Nanobody design against a ribosomal protein L7/L12 C-terminal domain-containing protein

The starting design was a 124-residue nanobody (VHH) that sat with its three CDR loops against a largely helical target, the ribosomal protein L7/L12 C-terminal domain-containing protein of Burkholderia ubonensis, or possibly one domain of it. All structures and outcomes here came from computation, not from experiment.

Target sequence: MRALRRYTDCFNHNRTQIMEKMTSEQRRARILELQTELNRLRAEELIELGTEVDYKLVMSECRELVQKGDRVKAVNHYRLKTGSGLREAYDVMQQFA

Starting nanobody: QVQLQESGGGLVQTGGSLRLSCKASGRIFNRLSMAWSRQAPGKQREFVASIDIFGVGTYYSGSVKGRFTVSRDNAKETVYLQMNDLKPEDSAVYYCAAILPGRSSFSLSAVAYWGRGTQVTVSS

A model of the two together, with the target as the first chain:
Amino acid sequence: MRALRRYTDCFNHNRTQIMEKMTSEQRRARILELQTELNRLRAEELIELGTEVDYKLVMSECRELVQKGDRVKAVNHYRLKTGSGLREAYDVMQQFA
Amino acid sequence: QVQLQESGGGLVQTGGSLRLSCKASGRIFNRLSMAWSRQAPGKQREFVASIDIFGVGTYYSGSVKGRFTVSRDNAKETVYLQMNDLKPEDSAVYYCAAILPGRSSFSLSAVAYWGRGTQVTVSS
Repeated sequence: MRALRRYTDCFNHNRTQIMEKMTSEQRRARILELQTELNRLRAEELIELGTEVDYKLVMSECRELVQKGDRVKAVNHYRLKTGSGLREAYDVMQQFA
Repeated sequence: QVQLQESGGGLVQTGGSLRLSCKASGRIFNRLSMAWSRQAPGKQREFVASIDIFGVGTYYSGSVKGRFTVSRDNAKETVYLQMNDLKPEDSAVYYCAAILPGRSSFSLSAVAYWGRGTQVTVSS
């Protein structure tokens, strides 16, 4: 009946010591490591979808939107269809005349 | 199963050139943006360059812009970093990375896969 409390106390003590000794540099490095692990899991889900994006069609649709003067819609459309970041989508749309 | 393998590092004199390669395995090459980063001893890992899925958008850190060129060869599933006018401060381990779509292509926080790195050393 008392062994569980001893395990809980041990875990809490060790966790507290680790957190209290972590430098700012160590904390930032740990955050990046965890972000990479999360991104890896997200990438595995994306790859399992198995669906290829028709980039030629998406680019044609985006070009039409830019030519109509609706660059914001083109950026959003590209992001929704490709999963790209905002900066990437913006730069791709800048290449349309 | 996803692996990124860098090659092409080495020792080069100031003002010289090197071309790094990164071969991607698995099913990631046409699904993810590709990037290069570097880390010198005692420094934080920093972004160098990235290239989007189609090779249309390329991005560079200010310290390498105009000297380095990122490119990709879809047939070989390989991304390259051409490094010209090398300086001693370019000495580092260079890492290839695959970046999630829907994230900033210049942010290391969006990296899903890292390569093992290749050493570049620029002598005076």

Residues are numbered sequentially along each chain, not by an antibody scheme. CDR3 lay along target N39, R40, R42 and A43 and hydrogen-bonded to the backbone of target G83. CDR2 covered target Y55, M59, E88, D91, V92 and Q95, while CDR1 rested on target I47. Each round changed the nanobody and was compared with the parent, the best design up to that point.

Round 1 made A112V in CDR3, where the alanine packed against target N39. The variant ranked worse and was dropped. It had no reliable pose to inspect, but a branched side chain may have been too bulky so close to the target helix.

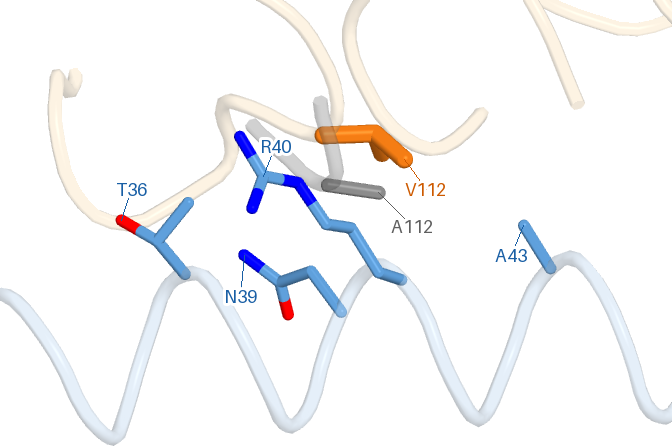
A112V beside target T36, N39, R40 and A43, with the old side chain gray, the new one orange and target residues blue. These views use one predicted model apiece and draw its polar contacts as dashes; the discussion ignores those that don't recur across predictions.

Round 2 combined R31Y, V111I and Y113R. R31 in CDR1 grazed target L46, I47 and the G50–E52 loop. In CDR3, the V111 backbone hydrogen-bonded to target N39, and Y113 lay on target R40 and A43. The set was expected to hurt and was not kept. No dependable pose emerged. An arginine facing target R40 could have been repelled, though no change was isolated.

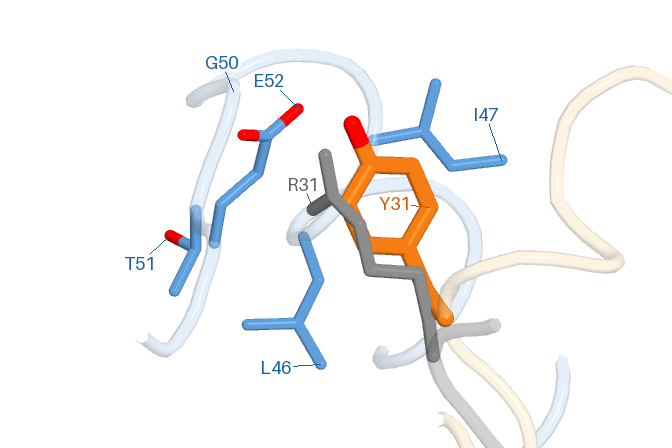
R31Y with target L46, I47, G50, T51 and E52.

Round 3 tried S105G at a CDR3 serine with no lasting target contact. It was predicted to be tolerated, with no clear gain, so the parent stayed. Glycine made no steady contact either. Elsewhere, CDR1 gained contacts with target A43 and L46 while CDR2 lost some with target Y55 and D91, perhaps an even trade.

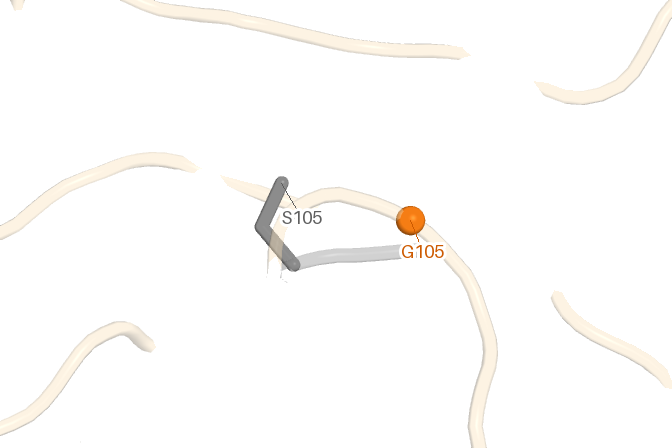
S105G, with the old binder laid onto the new pose and no target residue near enough to draw.

Round 4 brought F54P, G57V and V111I together. In CDR2, F54 packed on target Y55 and M59, and G57 only brushed target Q95. V111 had its backbone bond to target N39. The result was expected to be a much stronger binder and became the parent. P54 and I111 kept the old contacts, while V57 now packed against target D91 and V92, and the G102 backbone gained a bond to target G85. Valine plausibly filled space that glycine had left empty, and proline may have stiffened the loop, but the credit belonged to the set.

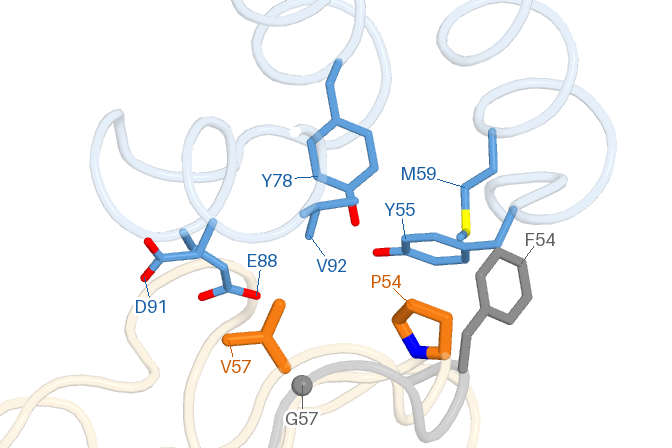
F54P and G57V among target Y55, M59, Y78, E88, D91 and V92.

Round 5 tested I28K, L32F and Y113L. In CDR1, I28 touched target I47 and L32 touched target A43, while Y113 spanned target R40 and A43. This combination was predicted to be very damaging and was discarded. K28 still met target I47 and F32 reached it too, but L113 lost target A43, and CDR3 lost hydrogen bonds to target G85 and E88. Leucine may have covered the helix less well than the flat ring, and lysine is a poor partner for a hydrophobic patch.

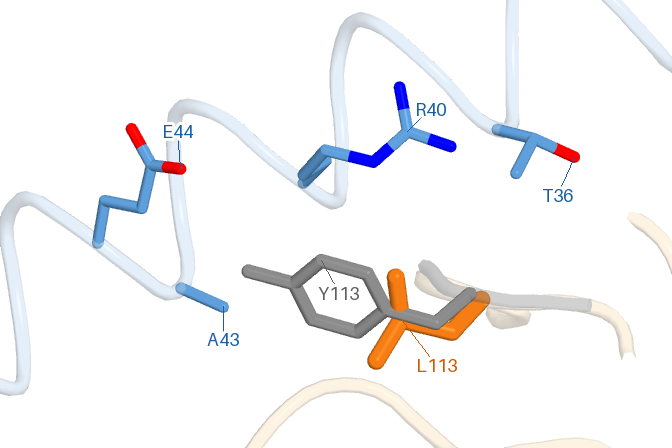
Y113L next to target T36, R40, A43 and E44.

Round 6 made R31Q, D52G and R103T. R31 hydrogen-bonded to the backbone of target I47 and packed on that residue and target E52. D52 sat near the like-charged target E88, which R103 skimmed. The parent was retained, as the variant ranked worse. Q31 left target I47 for E52 and V53, and the CDR3 bonds to target G85 and E88 disappeared. Any relief from removing the acid was apparently outweighed, possibly by losing the arginine's grip on the helix end.

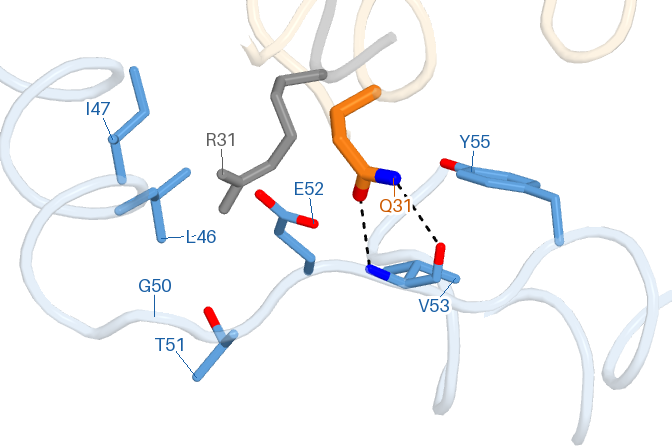
R31Q with target L46, I47, G50, T51, E52, V53 and Y55.

Round 7 returned to S105, still without a steady partner, with S105L. The ranking was essentially unchanged and the leucine was not adopted. It packed on target E88, but contacts with target A43, E52 and G85 were lost elsewhere, which may have cancelled the benefit.

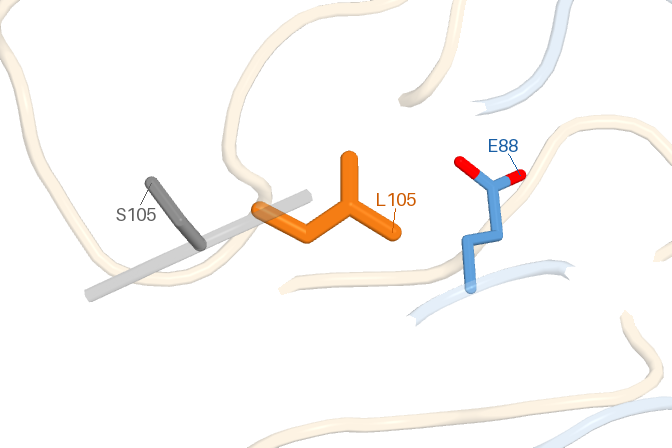
S105L and target E88.

Round 8 applied F106T, A110S and I111V to CDR3. F106 packed on target R87, A110 lightly touched target N39, and I111 bonded to that asparagine through its backbone. The set was expected neither to help nor to hurt, and the parent stood. T106 only grazed target R87, while S110 and V111 behaved like their predecessors. This suggested that the aromatic ring was dispensable and that either branched residue could serve at 111.

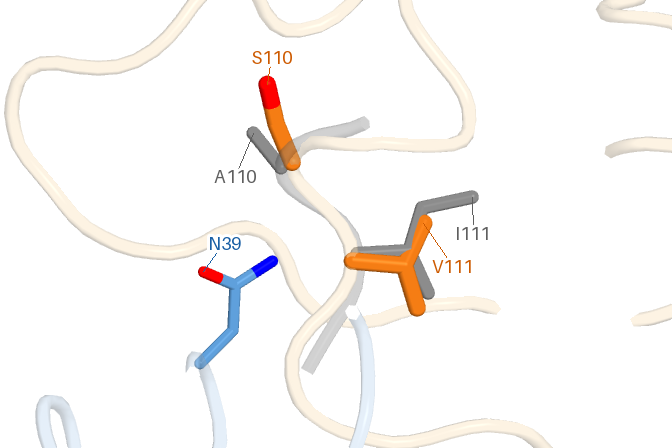
I111V and A110S beside target N39.

Round 9 changed that backbone-bonded isoleucine alone, with I111D. The design ranked far worse and was set aside. No trustworthy pose was found. Although the bond to target N39 used the main chain, the side chain evidently mattered: valine and isoleucine may support the loop through hydrophobic packing that a charged aspartate cannot supply.

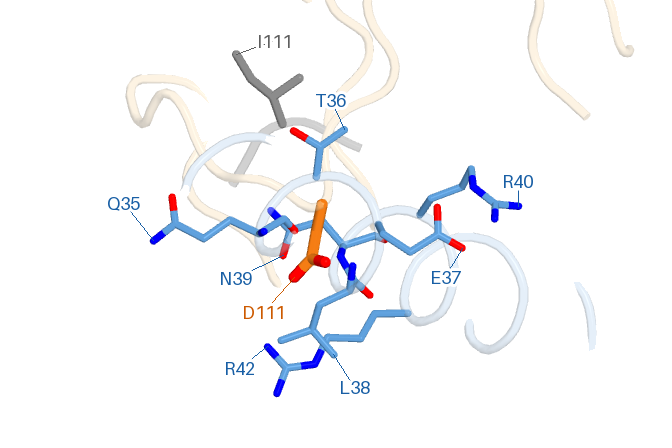
I111D laid onto the earlier design's pose, with target Q35 through R40 and R42.

Round 10 introduced R103L, S105L and S109L. R103 had marginal contact with target E88, S105 had no steady contact, and the S109 backbone hydrogen-bonded to target N39. These changes were predicted to be advantageous and were carried forward. L109 kept the bond and added packing on target L32 and Q35, L105 lay on target E88, and L103 brushed target N39. Since S105L alone had been neutral, the new hydrophobic contact at 109 was a likely contributor, though it was not tested separately.

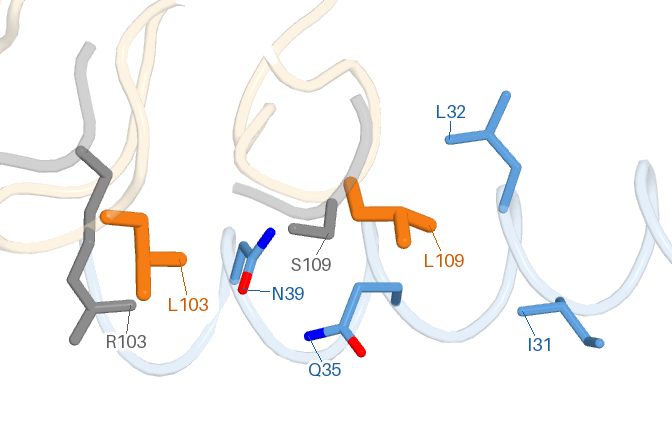
S109L and R103L near target I31, L32, Q35 and N39.

Round 11 tried V57I, L100W and A110G. V57 packed on target D91 and V92, L100 sat among target N39, R42 and A43, and A110 just reached target N39. A much weaker binder was expected, so none of the changes was kept. W100 added a hydrogen bond to target N39 and packing on L46, I57 reached target Q95, and G110 lost contact. However, P54 came off target M59, V56 off target Q95 and L109 off target L32. The larger side chains may have levered the nanobody away from contacts it already had.

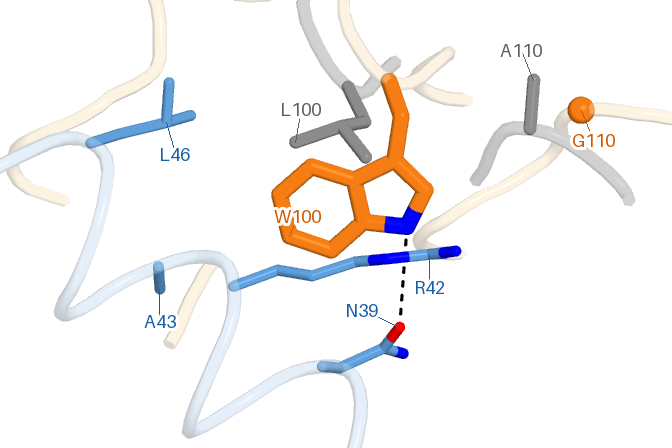
L100W and A110G with target N39, R42, A43 and L46.

Round 12 combined I28V, G102E and F106Y. I28 lay on target I47, G102 made a backbone-to-backbone bond with target G83, and F106 rested on target R87. The variant ranked worse than the parent and went no further. E102 formed a salt bridge with target R42 but no longer bonded to G83. V28 hardly reached target I47, and Y106 kept the ring's contact. The salt bridge may not have repaid the loss of glycine's close backbone approach.

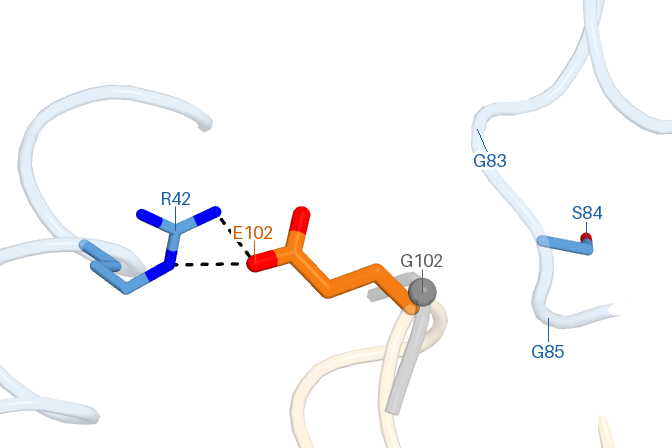
G102E beside target R42, G83, S84 and G85.

Round 13 made N30R, at a CDR1 asparagine without a stable target contact. This was expected to help, and it gave the next parent. R30 packed against target E52 and formed a salt bridge with it. Nearby, nanobody R27 paired with target E44 and, along with nanobody L32, took over from I28 on target I47. A long, positive side chain probably suited this acidic edge of the site.

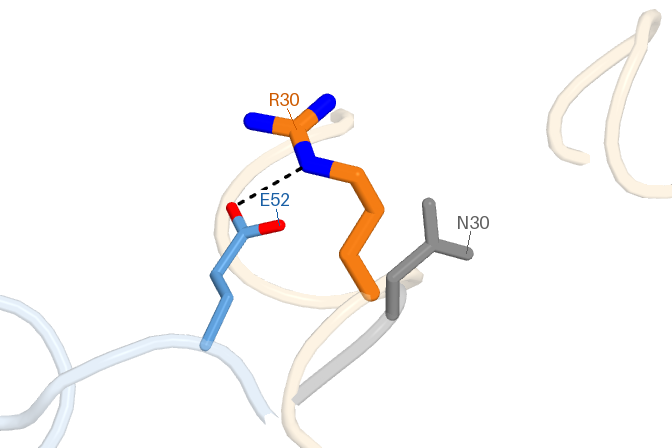
N30R and target E52.

Round 14 tested S33N, F106T and A110S. S33 in CDR1 skimmed target E88, F106 packed on target R87, and A110 grazed target N39. The design ranked better and replaced the parent. All the new residues touched those same partners only lightly, so the contacts did not explain the gain. F106T and A110S had been part of a neutral set in round 8, leaving S33N, the retained I111 or the altered background as possible causes.

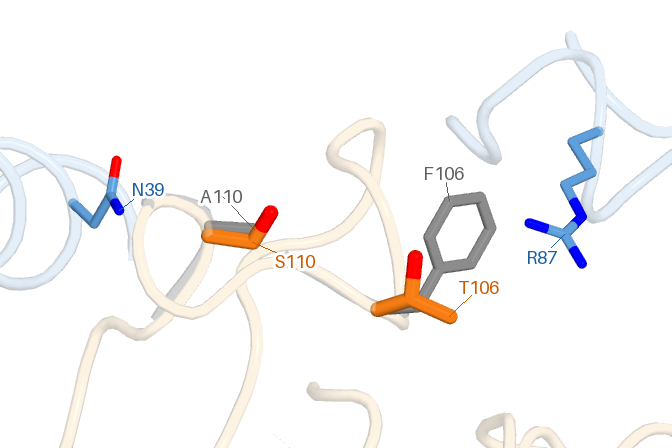
F106T and A110S with target N39 and R87.

Round 15 made R31P, Y59E and G102D. R31 hydrogen-bonded to the backbones of target L46, I47 and G50. Y59 in CDR2 packed on target R87 and D91 and hydrogen-bonded to the latter, and G102 bonded to target G83. The changes were predicted to be highly damaging and were abandoned. No reliable pose remained, and each was suspect: proline cannot donate the arginine's hydrogen bonds, glutamate would face the acidic target D91, and aspartate lacks glycine's backbone freedom.

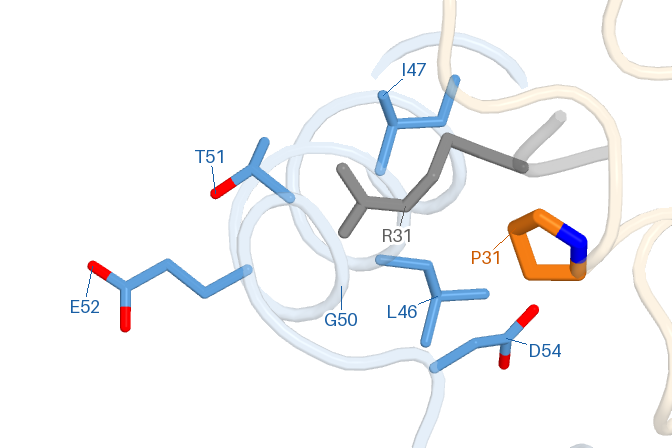
R31P with target L46, I47, G50, T51, E52 and D54.

Round 16 tried R30E, D52E and L109I. R30 had its salt bridge to target E52, nanobody D52 lay near target E88, and L109 packed on target L32 and Q35. The variant was expected to be a far weaker binder, and the parent was kept. The pose shifted: E30 merely brushed target G83, the nanobody's new E52 met target R79 and L86, and I109 retained only the backbone bond to target N39. Charge reversal opposite target E52 was a plausible trigger.

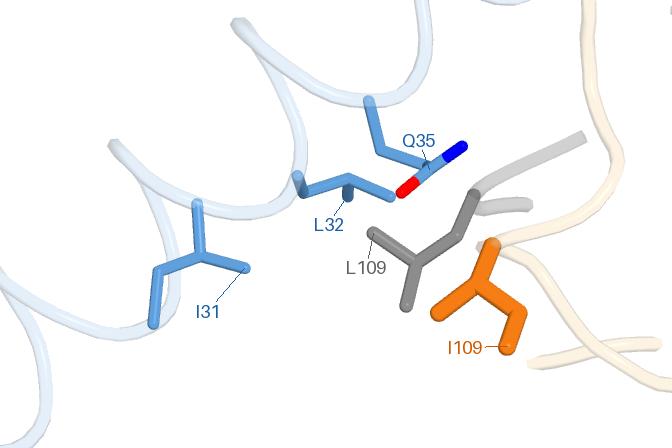
L109I near target I31, L32 and Q35.

The best design overall came from round 14. It carried N30R, S33N, F54P, G57V, R103L, S105L, F106T, S109L, A110S and V111I, ranked far better than the start, and had a confidently predicted interface.

Final nanobody: QVQLQESGGGLVQTGGSLRLSCKASGRIFRRLNMAWSRQAPGKQREFVASIDIPGVVTYYSGSVKGRFTVSRDNAKETVYLQMNDLKPEDSAVYYCAAILPGLSLTSLLSIAYWGRGTQVTVSS

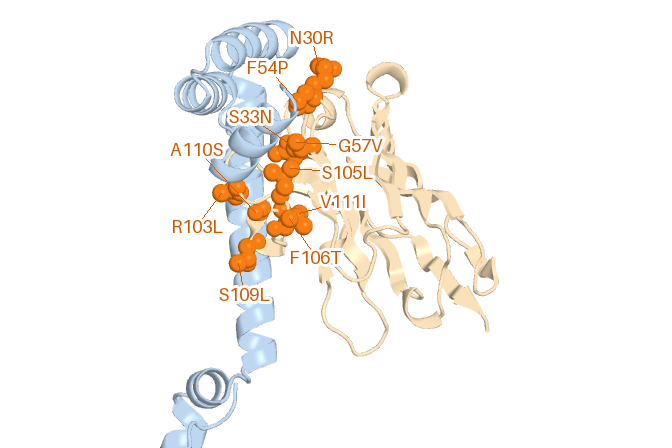
The final complex, with the target pale blue, the nanobody pale orange and side chains that differ from the start as orange spheres.

The predictions favored a CDR3 held to target N39 by the backbones of 109 and 111, with leucine at 109 reaching target L32 and Q35, isoleucine or valine at 111, and alanine at 112. They also favored keeping L100 and Y113 against that helix and G102 against target G83. In CDR1, they preferred arginine at 30 for target E52 and at 31 for the helix end around target I47. In CDR2, compact nonpolar residues at 54, 56 and 57 suited target Y55, M59 and V92, with Y59 bonding to target D91.

The clearest things to avoid were aspartate at 111 and valine at 112. Acids at 30, 59 or 102, tryptophan at 100, and replacements of R31 or Y113 appeared only in losing combinations, so those warnings were less certain.